Designing an antibody Fv against D-alanine--poly(phosphoribitol) ligase subunit 2

A surface that mixes oily side chains with carboxylates poses a chemical problem: covering nonpolar groups is favorable, but taking water away from charges is costly unless new polar partners replace it. The site on D-alanine--poly(phosphoribitol) ligase subunit 2, from a Lachnospiraceae bacterium, was such a surface, spread over helices and loops.

Target sequence: MKKMKQVHLEDITRLLKEIQPLGNYEKDTPLYESGYVDSLTIFGRVLPELEKTYGIKVEPPELIPENFETPAAILKYLECKLS

Starting Fv: VH: QVQLQESGAELVRPGASVKLSCKASGYTSTSYIMNWVKQRPGQGLEWIGNIRPSSGKTNYNQKFKDKATLTVDKSSNTAYIQLSSPTSEDSAVYYCTRSFLGPQYWGQGTTLTVSA VL: DIQLTQSPALMSASPGEKVTMTCSASSSVKEVYWYQQKPRSSPKPWIYLQSNLYSGVPARFSGSGSGTSYSLTISSMEAEDAATYYCQQLSRSSSTFGGGTKLELK

This is the structural model for those sequences.
């Protein structure tokens, strides 16, 4: 269910920390290059939580670096999807 | 949409160094992994290695580490494979493929022919 | 060092038959992909992450597996499905392809 009109960077970094506790997450942390998020993690955990929390659907073609390379990119992607 | 455009077919003499290119479009970021794959006529697929455009870091299949050199030009989002001292065994189609999250994307392939 | 063994190397099927081919890894792998290739054509991405079909792939295709054992299944063979199918394991530092299964129309 869609419950939020605004999303903050902290919401994203907190989610990533819950999913992969060994990572250090700042606005520009490279998620794929660091290995904190891989394809199994994105499909099994990250995307389901984002879709549930924000009431959105992430299509596979949207999984590009501009949208998902960093927590800041994810924030911007979510802001676009919710507007 | 993600697109990989590879350079055109090449015909070279044995020993002449050759450099093939793969330009990524559909996004401007360098936060992905580019792989290279070889296929000889009538043969299967062989992974050559990969490169991370952001850092230039490479990993090679041991079979190819003395044959292939992978590089990248970040400003043009173009990956390269250079083949040293080509022989007839290097005649093949060379593919670039992009890894990030989810589906893999493939270039159209570049045919290299090393004349006898 | 991961080796992928595809079985059978060659098989035939009549239209309507169920087809199953396998890809066995020498040690546990996490990401397995499948490709369809026809003569004189580039490999076409077919299945990603064990079981997900790429856009445009007919629903009669399916993929399954985990650990060291993976399979591609065609629920009902069609003439256009005759091709060579390759499996691939992929990680951030390496990749391996299987030797292929050539599927012919009987």
């Amino acid at each position: 269910m869609k419950k939020m009109k605004q999303v903050h960077l902290e919401d994203i970094t907190r989610l990533l920390k819950e999913i992969q506790p060994l990572g250090n997450y700042e606005k520009d942390t490279p998620l794929y290059e660091s290995g904190y998020v891989d394809s199994l993690t994105i499909f099994g955990r990250v995307l389901p939580e984002l879709e549930k929390t924000y009431g959105i659907k992430v299509e596979p073609p949207e999984l590009i670096p501009e949208n998902f390379e960093t927590p800041a990119a994810i924030l911007k992607y979510l802001e676009c999807k919710l507007s | 949409q993600v697109q990989l455009q590879e350079s055109g077919a090449e015909l070279v003499r044995p020993g002449a160094s050759v450099k093939l290119s793969c330009k990524a479009s559909g996004y401007t970021s360098t936060s992905y992994i580019m792989n290279w794959v070889k296929q000889r006529p009538g043969q299967g697929l062989e992974w050559i290695g990969n490169i991370r455009p952001s850092s230039g870091k490479t990993n090679y299949n041991q079979k190819f580490k003395d044959k292939a050199t992978l590089t990248v030009d970040k400003s043009s989002n173009t990956a390269y494979i250079q083949l040293s001292s080509p022989t007839s065994e290097d005649s093949a189609v060379y593919y670039c493929t992009r890894s990030f999250l989810g589906p893999q994307y493939w270039g159209q392939g570049t045919t290299l022919t090393v004349s006898a | 060092d991961i080796q992928l063994t595809q079985s059978p190397a060659l098989m035939s099927a009549s239209p309507g038959e169920k087809v199953t081919m396998t890809c066995s890894a020498s040690s546990s792998v996490k990401e397995v992909y499948w490709y369809q290739q026809k003569p004189r054509s580039s490999p076409k991405p077919w299945i990603y992450l064990q079981s997900n079909l790429y856009s445009g792939v007919p629903a009669r295709f399916s993929g399954s597996g985990s650990g060291t054992s993976y399979s591609l299944t065609i629920s009902s063979m069609e003439a256009e499905d005759a091709a060579t199918y390759y499996c691939q394991q992929l990680s951030r530092s390496s990749s391996t392809f299987g030797g292929g299964t050539k599927l012919e129309l009987k």

All structures and binding outcomes here were predicted by computer, not measured. HC and LC mark residues of the antibody's heavy and light chains, numbered sequentially along each chain; residues without a chain label belong to the target. Each variant was compared with the baseline, the best design up to that point.

1. HC Ser99Ile, HC Gly102Ile and LC Arg92Leu together raised predicted affinity. HC Ile99 and LC Leu92 both settled against target Tyr32, which the serine had only grazed while the arginine lay against Gly35. HC Ile102 met Phe43, and the backbone hydrogen bond to Ser39 passed from HC position 102 to HC Leu101. Better burial of the two aromatic rings probably helped, although no single mutation could be credited. All three entered the baseline.

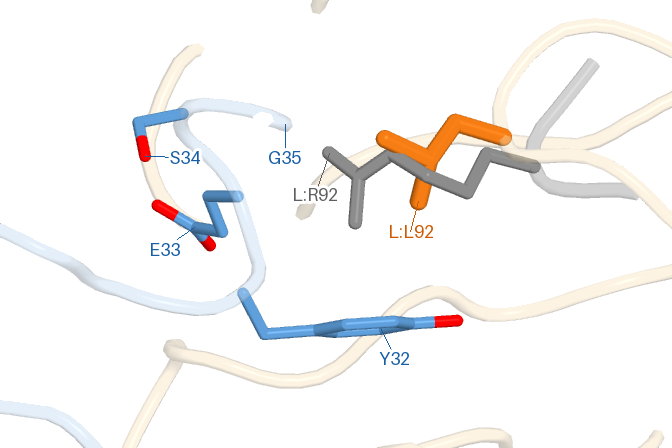
LC Arg92Leu near target Tyr32, Glu33, Ser34 and Gly35, with the old side chain gray, the new one orange and target residues blue. Here and below, any dashes link polar atoms that lie close in one sampled model; the discussion ignores those that don't recur across predictions.

2. HC Phe100Met with LC Leu49His scored far below the baseline. HC Phe100, in CDR-H3, had lain among target Tyr32, Leu63, Ile64, Pro65, Phe68 and Glu69, while LC Leu49, in CDR-L2, had covered Ser39, Leu40 and Phe43. The variant could not be placed reliably, so its contacts were unknown. Losing the rigid ring or adding polarity beside Phe43 may have been responsible.

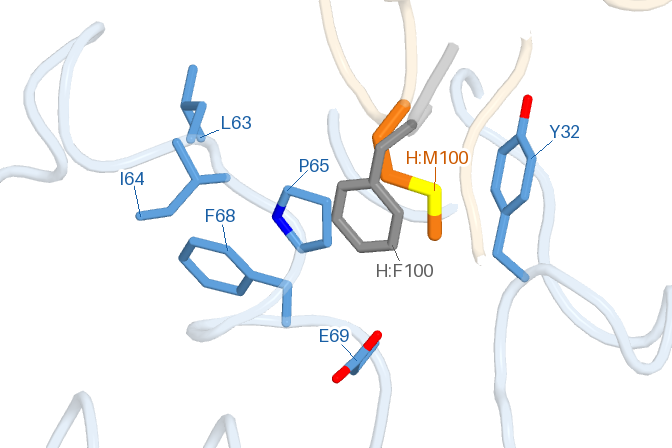
HC Phe100Met with target Tyr32, Leu63, Ile64, Pro65, Phe68 and Glu69.

3. HC Phe100Trp with LC Leu49Gly was a much poorer predicted binder. The tryptophan kept most of the phenylalanine's partners but lost target Tyr32, and the glycine retained only a glancing contact with Phe43. HC Ser29 also lost its hydrogen bond to Glu69. An oversized ring, an uncovered nonpolar patch or both could account for the drop.

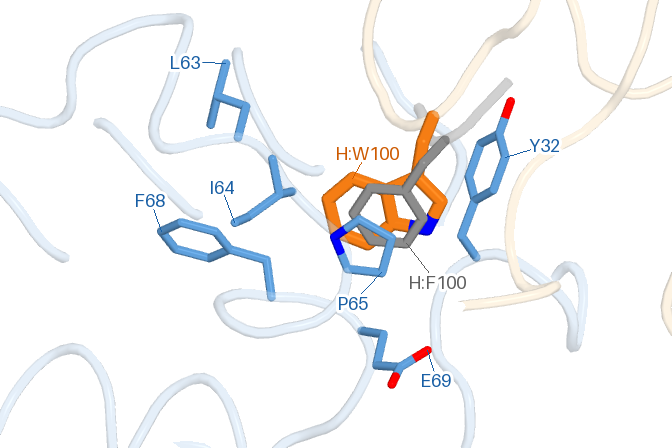
HC Phe100Trp among target Tyr32, Leu63, Ile64, Pro65, Phe68 and Glu69.

4. With HC Ile99Val, HC Leu101Lys and LC Tyr33Met, predicted affinity fell steeply. HC Leu101 had nestled against target Tyr32, Ile42 and Leu63, HC Ile99 had touched Tyr32, and LC Tyr33 had scarcely reached Ser39. No dependable complex emerged. A lysine charge among nonpolar groups was a plausible cause, though it was not tested alone.

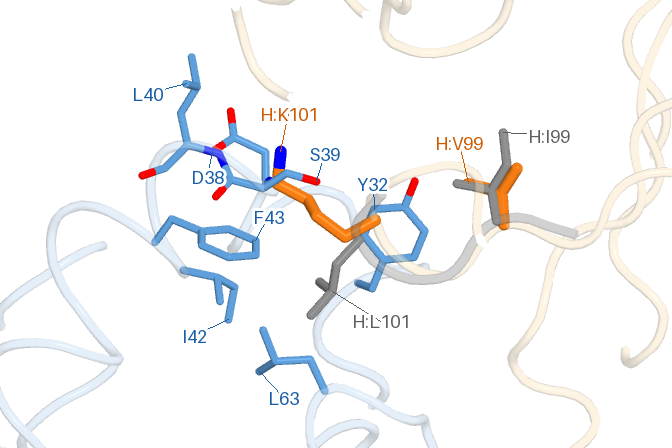
HC Leu101Lys and HC Ile99Val, laid onto the earlier pose, near target Tyr32, Ser39, Ile42 and Leu63.

5. HC Leu101Met alone scored about level with the baseline. Methionine kept the contacts with target Tyr32 and Ile42 and the backbone hydrogen bond to Ser39, while exchanging Leu63 for Phe68. One medium-sized nonpolar side chain apparently served as well as another, and leucine stayed.

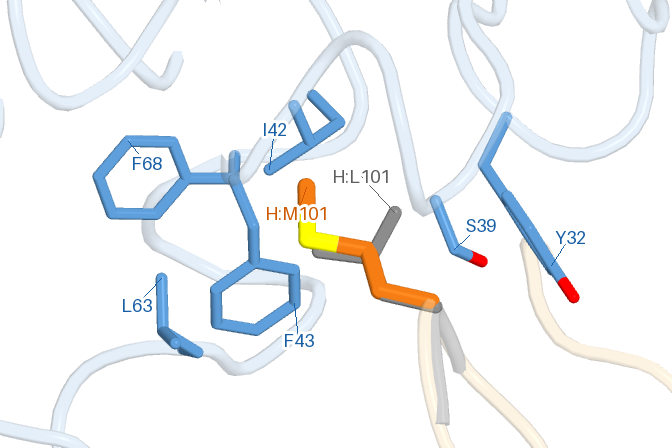
HC Leu101Met beside target Tyr32, Ser39, Ile42, Leu63 and Phe68.

6. HC Ile33Leu, LC Glu31Arg and LC Leu49Asp were predicted to impair binding severely. LC Arg31 removed a negative charge near target Asp38 and reached Leu40, which looked favorable in isolation. However, LC Asp49 let go of Ser39, Leu40 and Phe43, HC Leu33 drew back from Tyr32, and HC Leu101 lost its hydrogen bond to Ser39. These losses probably outweighed any electrostatic relief.

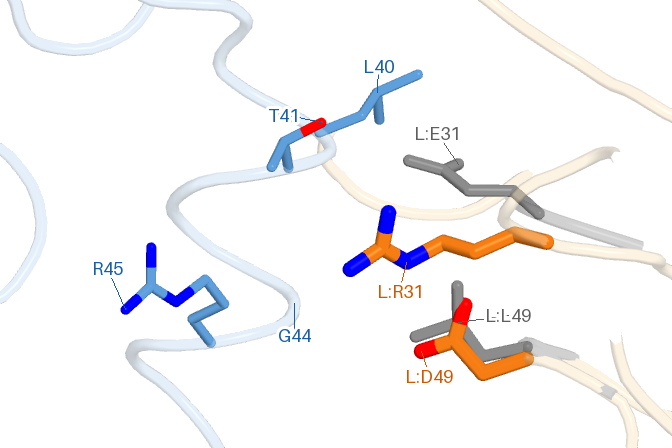
LC Glu31Arg and LC Leu49Asp, with the old binder laid onto the new pose, near target Leu40, Thr41, Gly44 and Arg45.

7. HC Ile33Lys with LC Lys30Thr scored below the baseline. The threonine sat more closely against target Leu40 than its predecessor, but HC Lys33 gave up the isoleucine's contact with Tyr32, and LC Leu92 lost that ring too. Uncovering the tyrosine was a likely cost, although the two mutations were not separated.

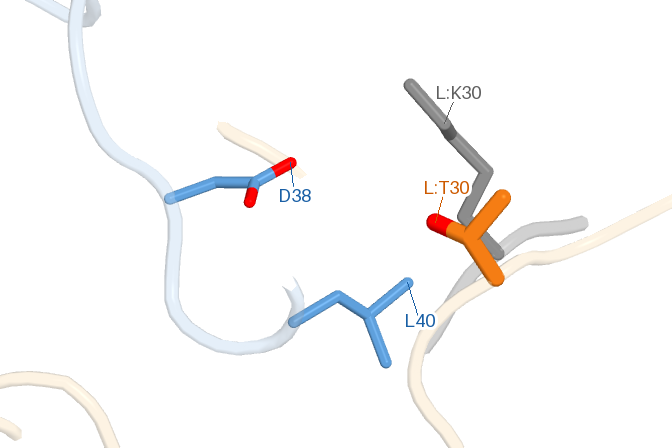
LC Lys30Thr beside target Asp38 and Leu40.

8. HC Ser31Arg, HC Leu101Met and LC Glu31Leu left predicted affinity essentially unchanged. The arginine lay against target Glu33 and Glu69 but lacked the serine's hydrogen bond to Glu69. The methionine added Val37, and LC Leu31 replaced the acid near Asp38 with contacts to Ser39 and Leu40. Gains and losses may have cancelled, and none of the mutations was kept.

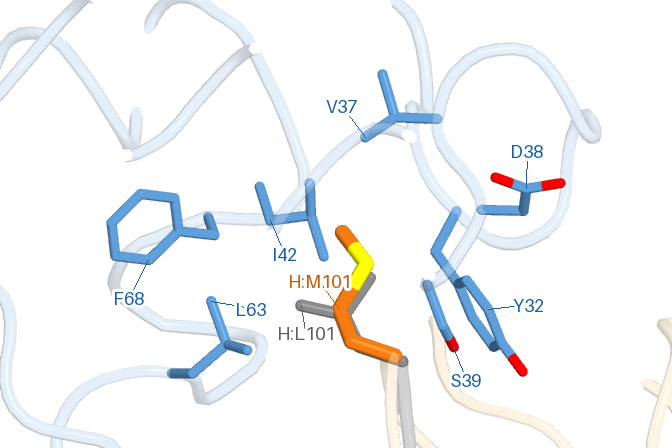
HC Leu101Met with target Tyr32, Val37, Ser39, Ile42 and Leu63.

9. HC Leu101Trp was predicted to improve binding. Tryptophan preserved the leucine's contacts with target Tyr32, Ile42 and Leu63 and its backbone hydrogen bond to Ser39, and extended to Leu31, Val37, Asp38 and Phe68. It also hydrogen-bonded to the Val37 backbone. The pocket evidently had room that leucine and methionine left unfilled, along with an acceptor for the indole NH. This variant became the baseline.

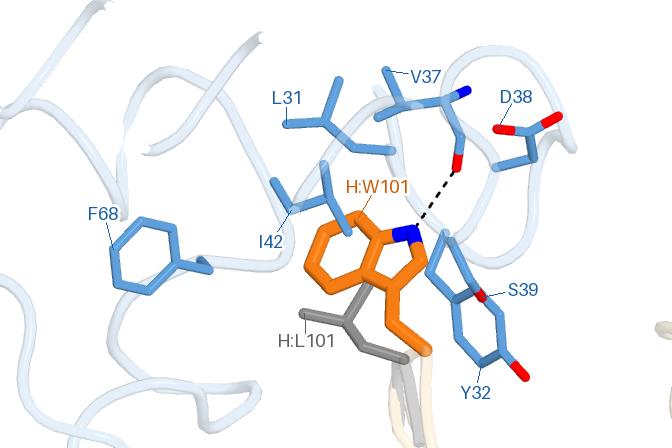
HC Leu101Trp among target Leu31, Tyr32, Val37, Asp38, Ser39, Ile42 and Phe68.

10. LC Ser93Thr made no appreciable difference to predicted binding. Neither residue at this CDR-L3 position engaged the target consistently, so the extra methyl group presumably had nothing to bury. Serine was retained.

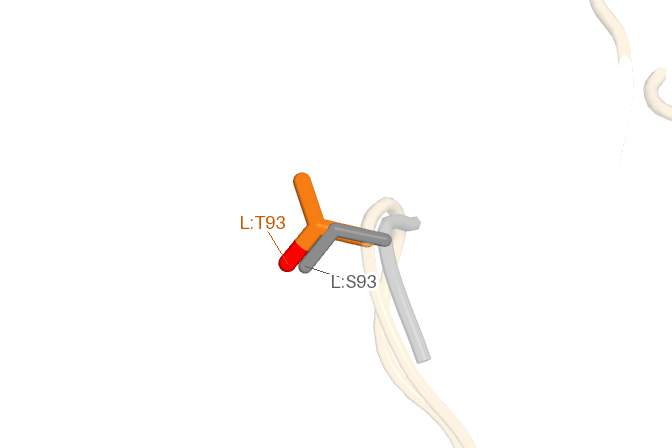
LC Ser93Thr, with no target residue close enough to be drawn.

11. HC Ser29Phe gave a poorer predicted binder. The CDR-H1 serine had hydrogen-bonded to target Glu69, whereas the phenylalanine found no lasting partner, and nearby HC Ser31 no longer rested against Glu69. A hydroxyl seemed to suit this acidic edge better than a large nonpolar ring.

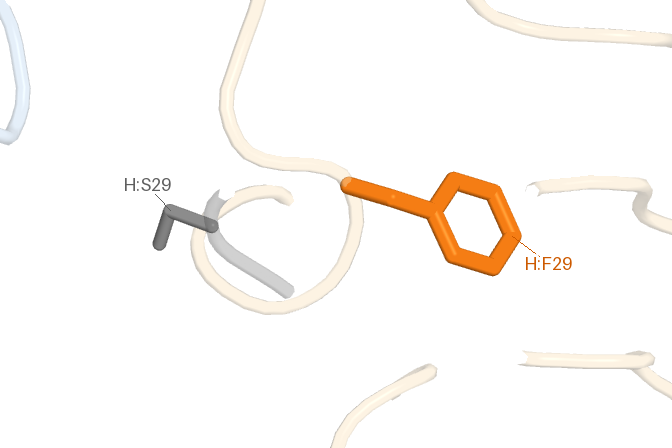
HC Ser29Phe, with the old binder laid onto the new pose and no target residue near enough to be drawn.

12. HC Thr30Pro, HC Phe100Met and LC Tyr48Ala lowered predicted affinity sharply. The mutations removed the ring lying between target Tyr32 and Phe68, stripped a framework contact from Phe43, and put a backbone-restricting proline where threonine had brushed Glu33. The resulting complex was too uncertain to interpret. Both variants carrying HC Met100 had now fared badly, but neither isolated it.

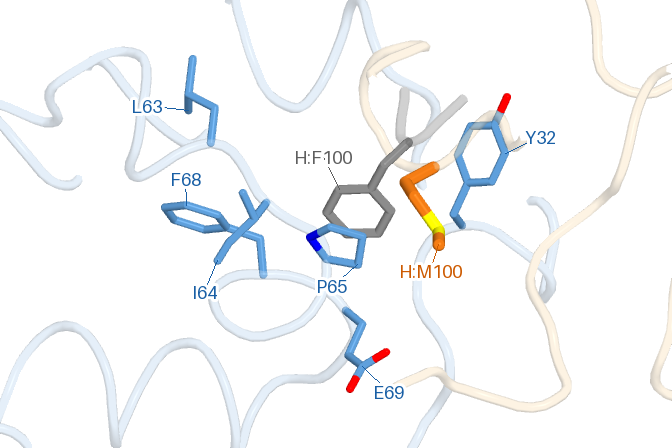
HC Phe100Met near target Tyr32, Leu63, Ile64, Pro65, Phe68 and Glu69.

13. HC Tyr32Arg scored below the baseline. The antibody's tyrosine had only skimmed target Glu33, and the arginine made similarly faint contacts with Glu33, Pro65 and Glu66. No salt bridge appeared despite the nearby acids. The contacts did not explain the decline.

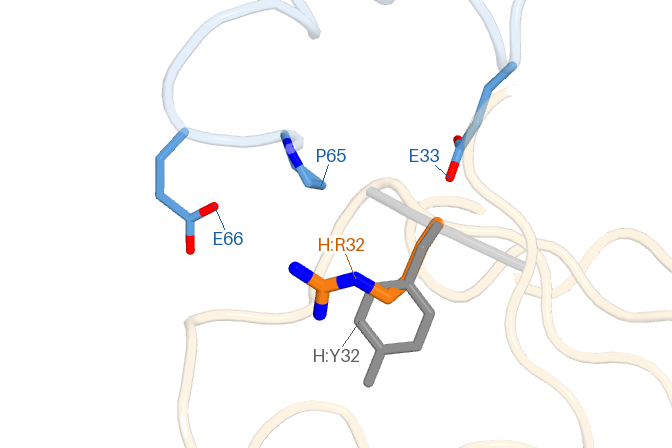
HC Tyr32Arg near target Glu33, Pro65 and Glu66.

14. With HC Ser54Asn, predicted affinity held about steady. Both side chains hydrogen-bonded from CDR-H2 to target Glu33, and the asparagine also leaned against it. Either small polar group seemed adequate, and the baseline kept serine.

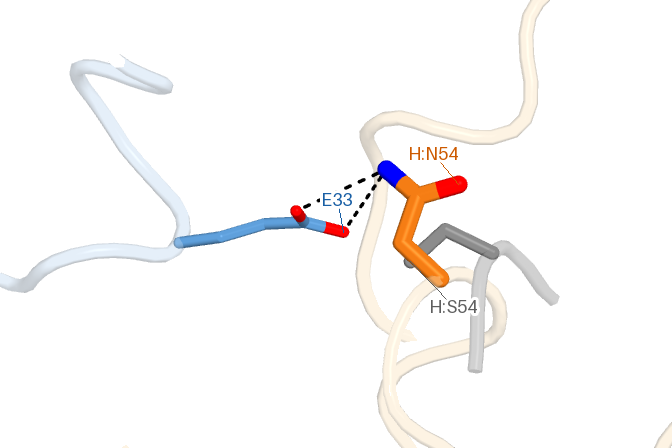
HC Ser54Asn beside target Glu33.

15. HC Trp101Asp was predicted to impair binding greatly. It removed the indole that had spanned the pocket from target Val37 to Phe68, and no trustworthy binding geometry remained. A short carboxylate would fill little of that space, be costly to bury and lie near Asp38, any of which could have contributed.

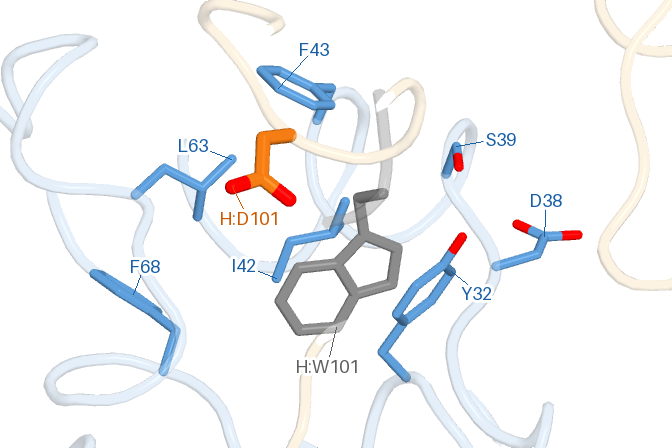
HC Trp101Asp, laid onto the earlier pose, with target Tyr32, Asp38, Ile42, Leu63 and Phe68.

16. HC Pro103Ile with HC Tyr105Asp scored above the baseline. The proline had lacked a stable contact, whereas the isoleucine rested on target Ile64, and neighboring HC Ile102 gained Leu63. The aspartate lost the tyrosine's marginal contact with Ile64, and hydrogen bonds from HC Trp101 to Ser39 and HC Gln104 to Leu63 disappeared. Added nonpolar burial may have outweighed these losses, but neither mutation was tested alone. Both were carried forward.

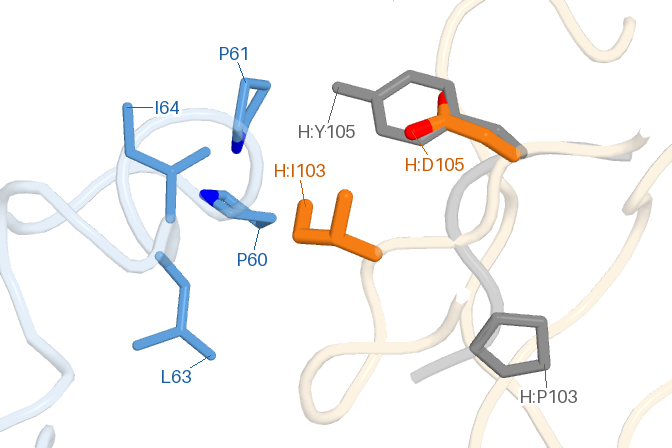
HC Pro103Ile and HC Tyr105Asp, with the old binder laid onto the new pose, near target Pro60, Pro61, Leu63 and Ile64.

17. HC Phe100Val produced a far poorer predicted binder. Valine still reached target Tyr32 and Pro65 but not Leu63, Ile64, Phe68 or Glu69, and HC Ser31 lost its hydrogen bond to Glu69. This single mutation suggested that the position needed the ring's reach and shape as well as its hydrophobicity.

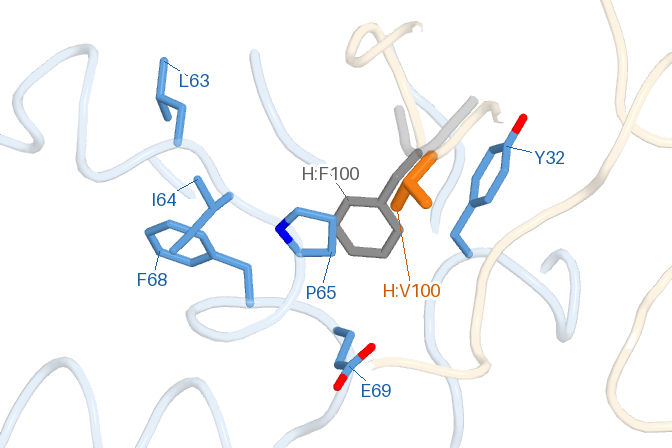
HC Phe100Val with target Tyr32, Leu63, Ile64, Pro65, Phe68 and Glu69.

The best design was variant 16, a far better predicted binder than the starting Fv, with a confidently modelled interface. It carried HC Ser99Ile, HC Leu101Trp, HC Gly102Ile, HC Pro103Ile, HC Tyr105Asp and LC Arg92Leu.

Final Fv: VH: QVQLQESGAELVRPGASVKLSCKASGYTSTSYIMNWVKQRPGQGLEWIGNIRPSSGKTNYNQKFKDKATLTVDKSSNTAYIQLSSPTSEDSAVYYCTRIFWIIQDWGQGTTLTVSA VL: DIQLTQSPALMSASPGEKVTMTCSASSSVKEVYWYQQKPRSSPKPWIYLQSNLYSGVPARFSGSGSGTSYSLTISSMEAEDAATYYCQQLSLSSSTFGGGTKLELK

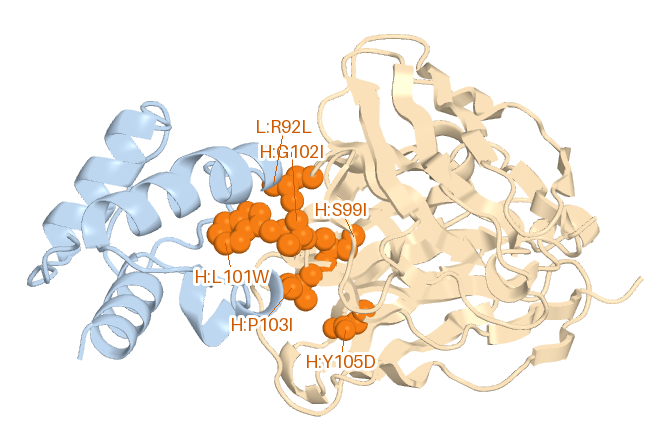
The whole final complex, with the target pale blue, the binder pale orange and side chains that differ from the start as orange spheres.

Overall, the predictions favored a nonpolar CDR-H3 built around two aromatic residues: HC Phe100 against target Tyr32 and the stretch from Leu63 to Glu69, and HC Trp101 filling the adjacent pocket while hydrogen-bonding to the Val37 backbone. Around them, on the weaker evidence of combined mutations, they favored aliphatic side chains: HC Ile102 and HC Ile103 over Pro60, Leu63 and Ile64, HC Ile33 and LC Leu92 on Tyr32, and LC Leu49 on Leu40 and Phe43. At the acidic edge they favored small hydrogen-bond donors, with HC Ser29 and HC Ser31 facing Glu69 and serine or asparagine at HC position 54 facing Glu33.

The predictions argued against charge at HC position 101, replacement of HC Phe100, a bulky ring at HC position 29, and uncovering target Tyr32 or Phe43. Although the site carried several acids, no variant that introduced lysine or arginine improved predicted binding.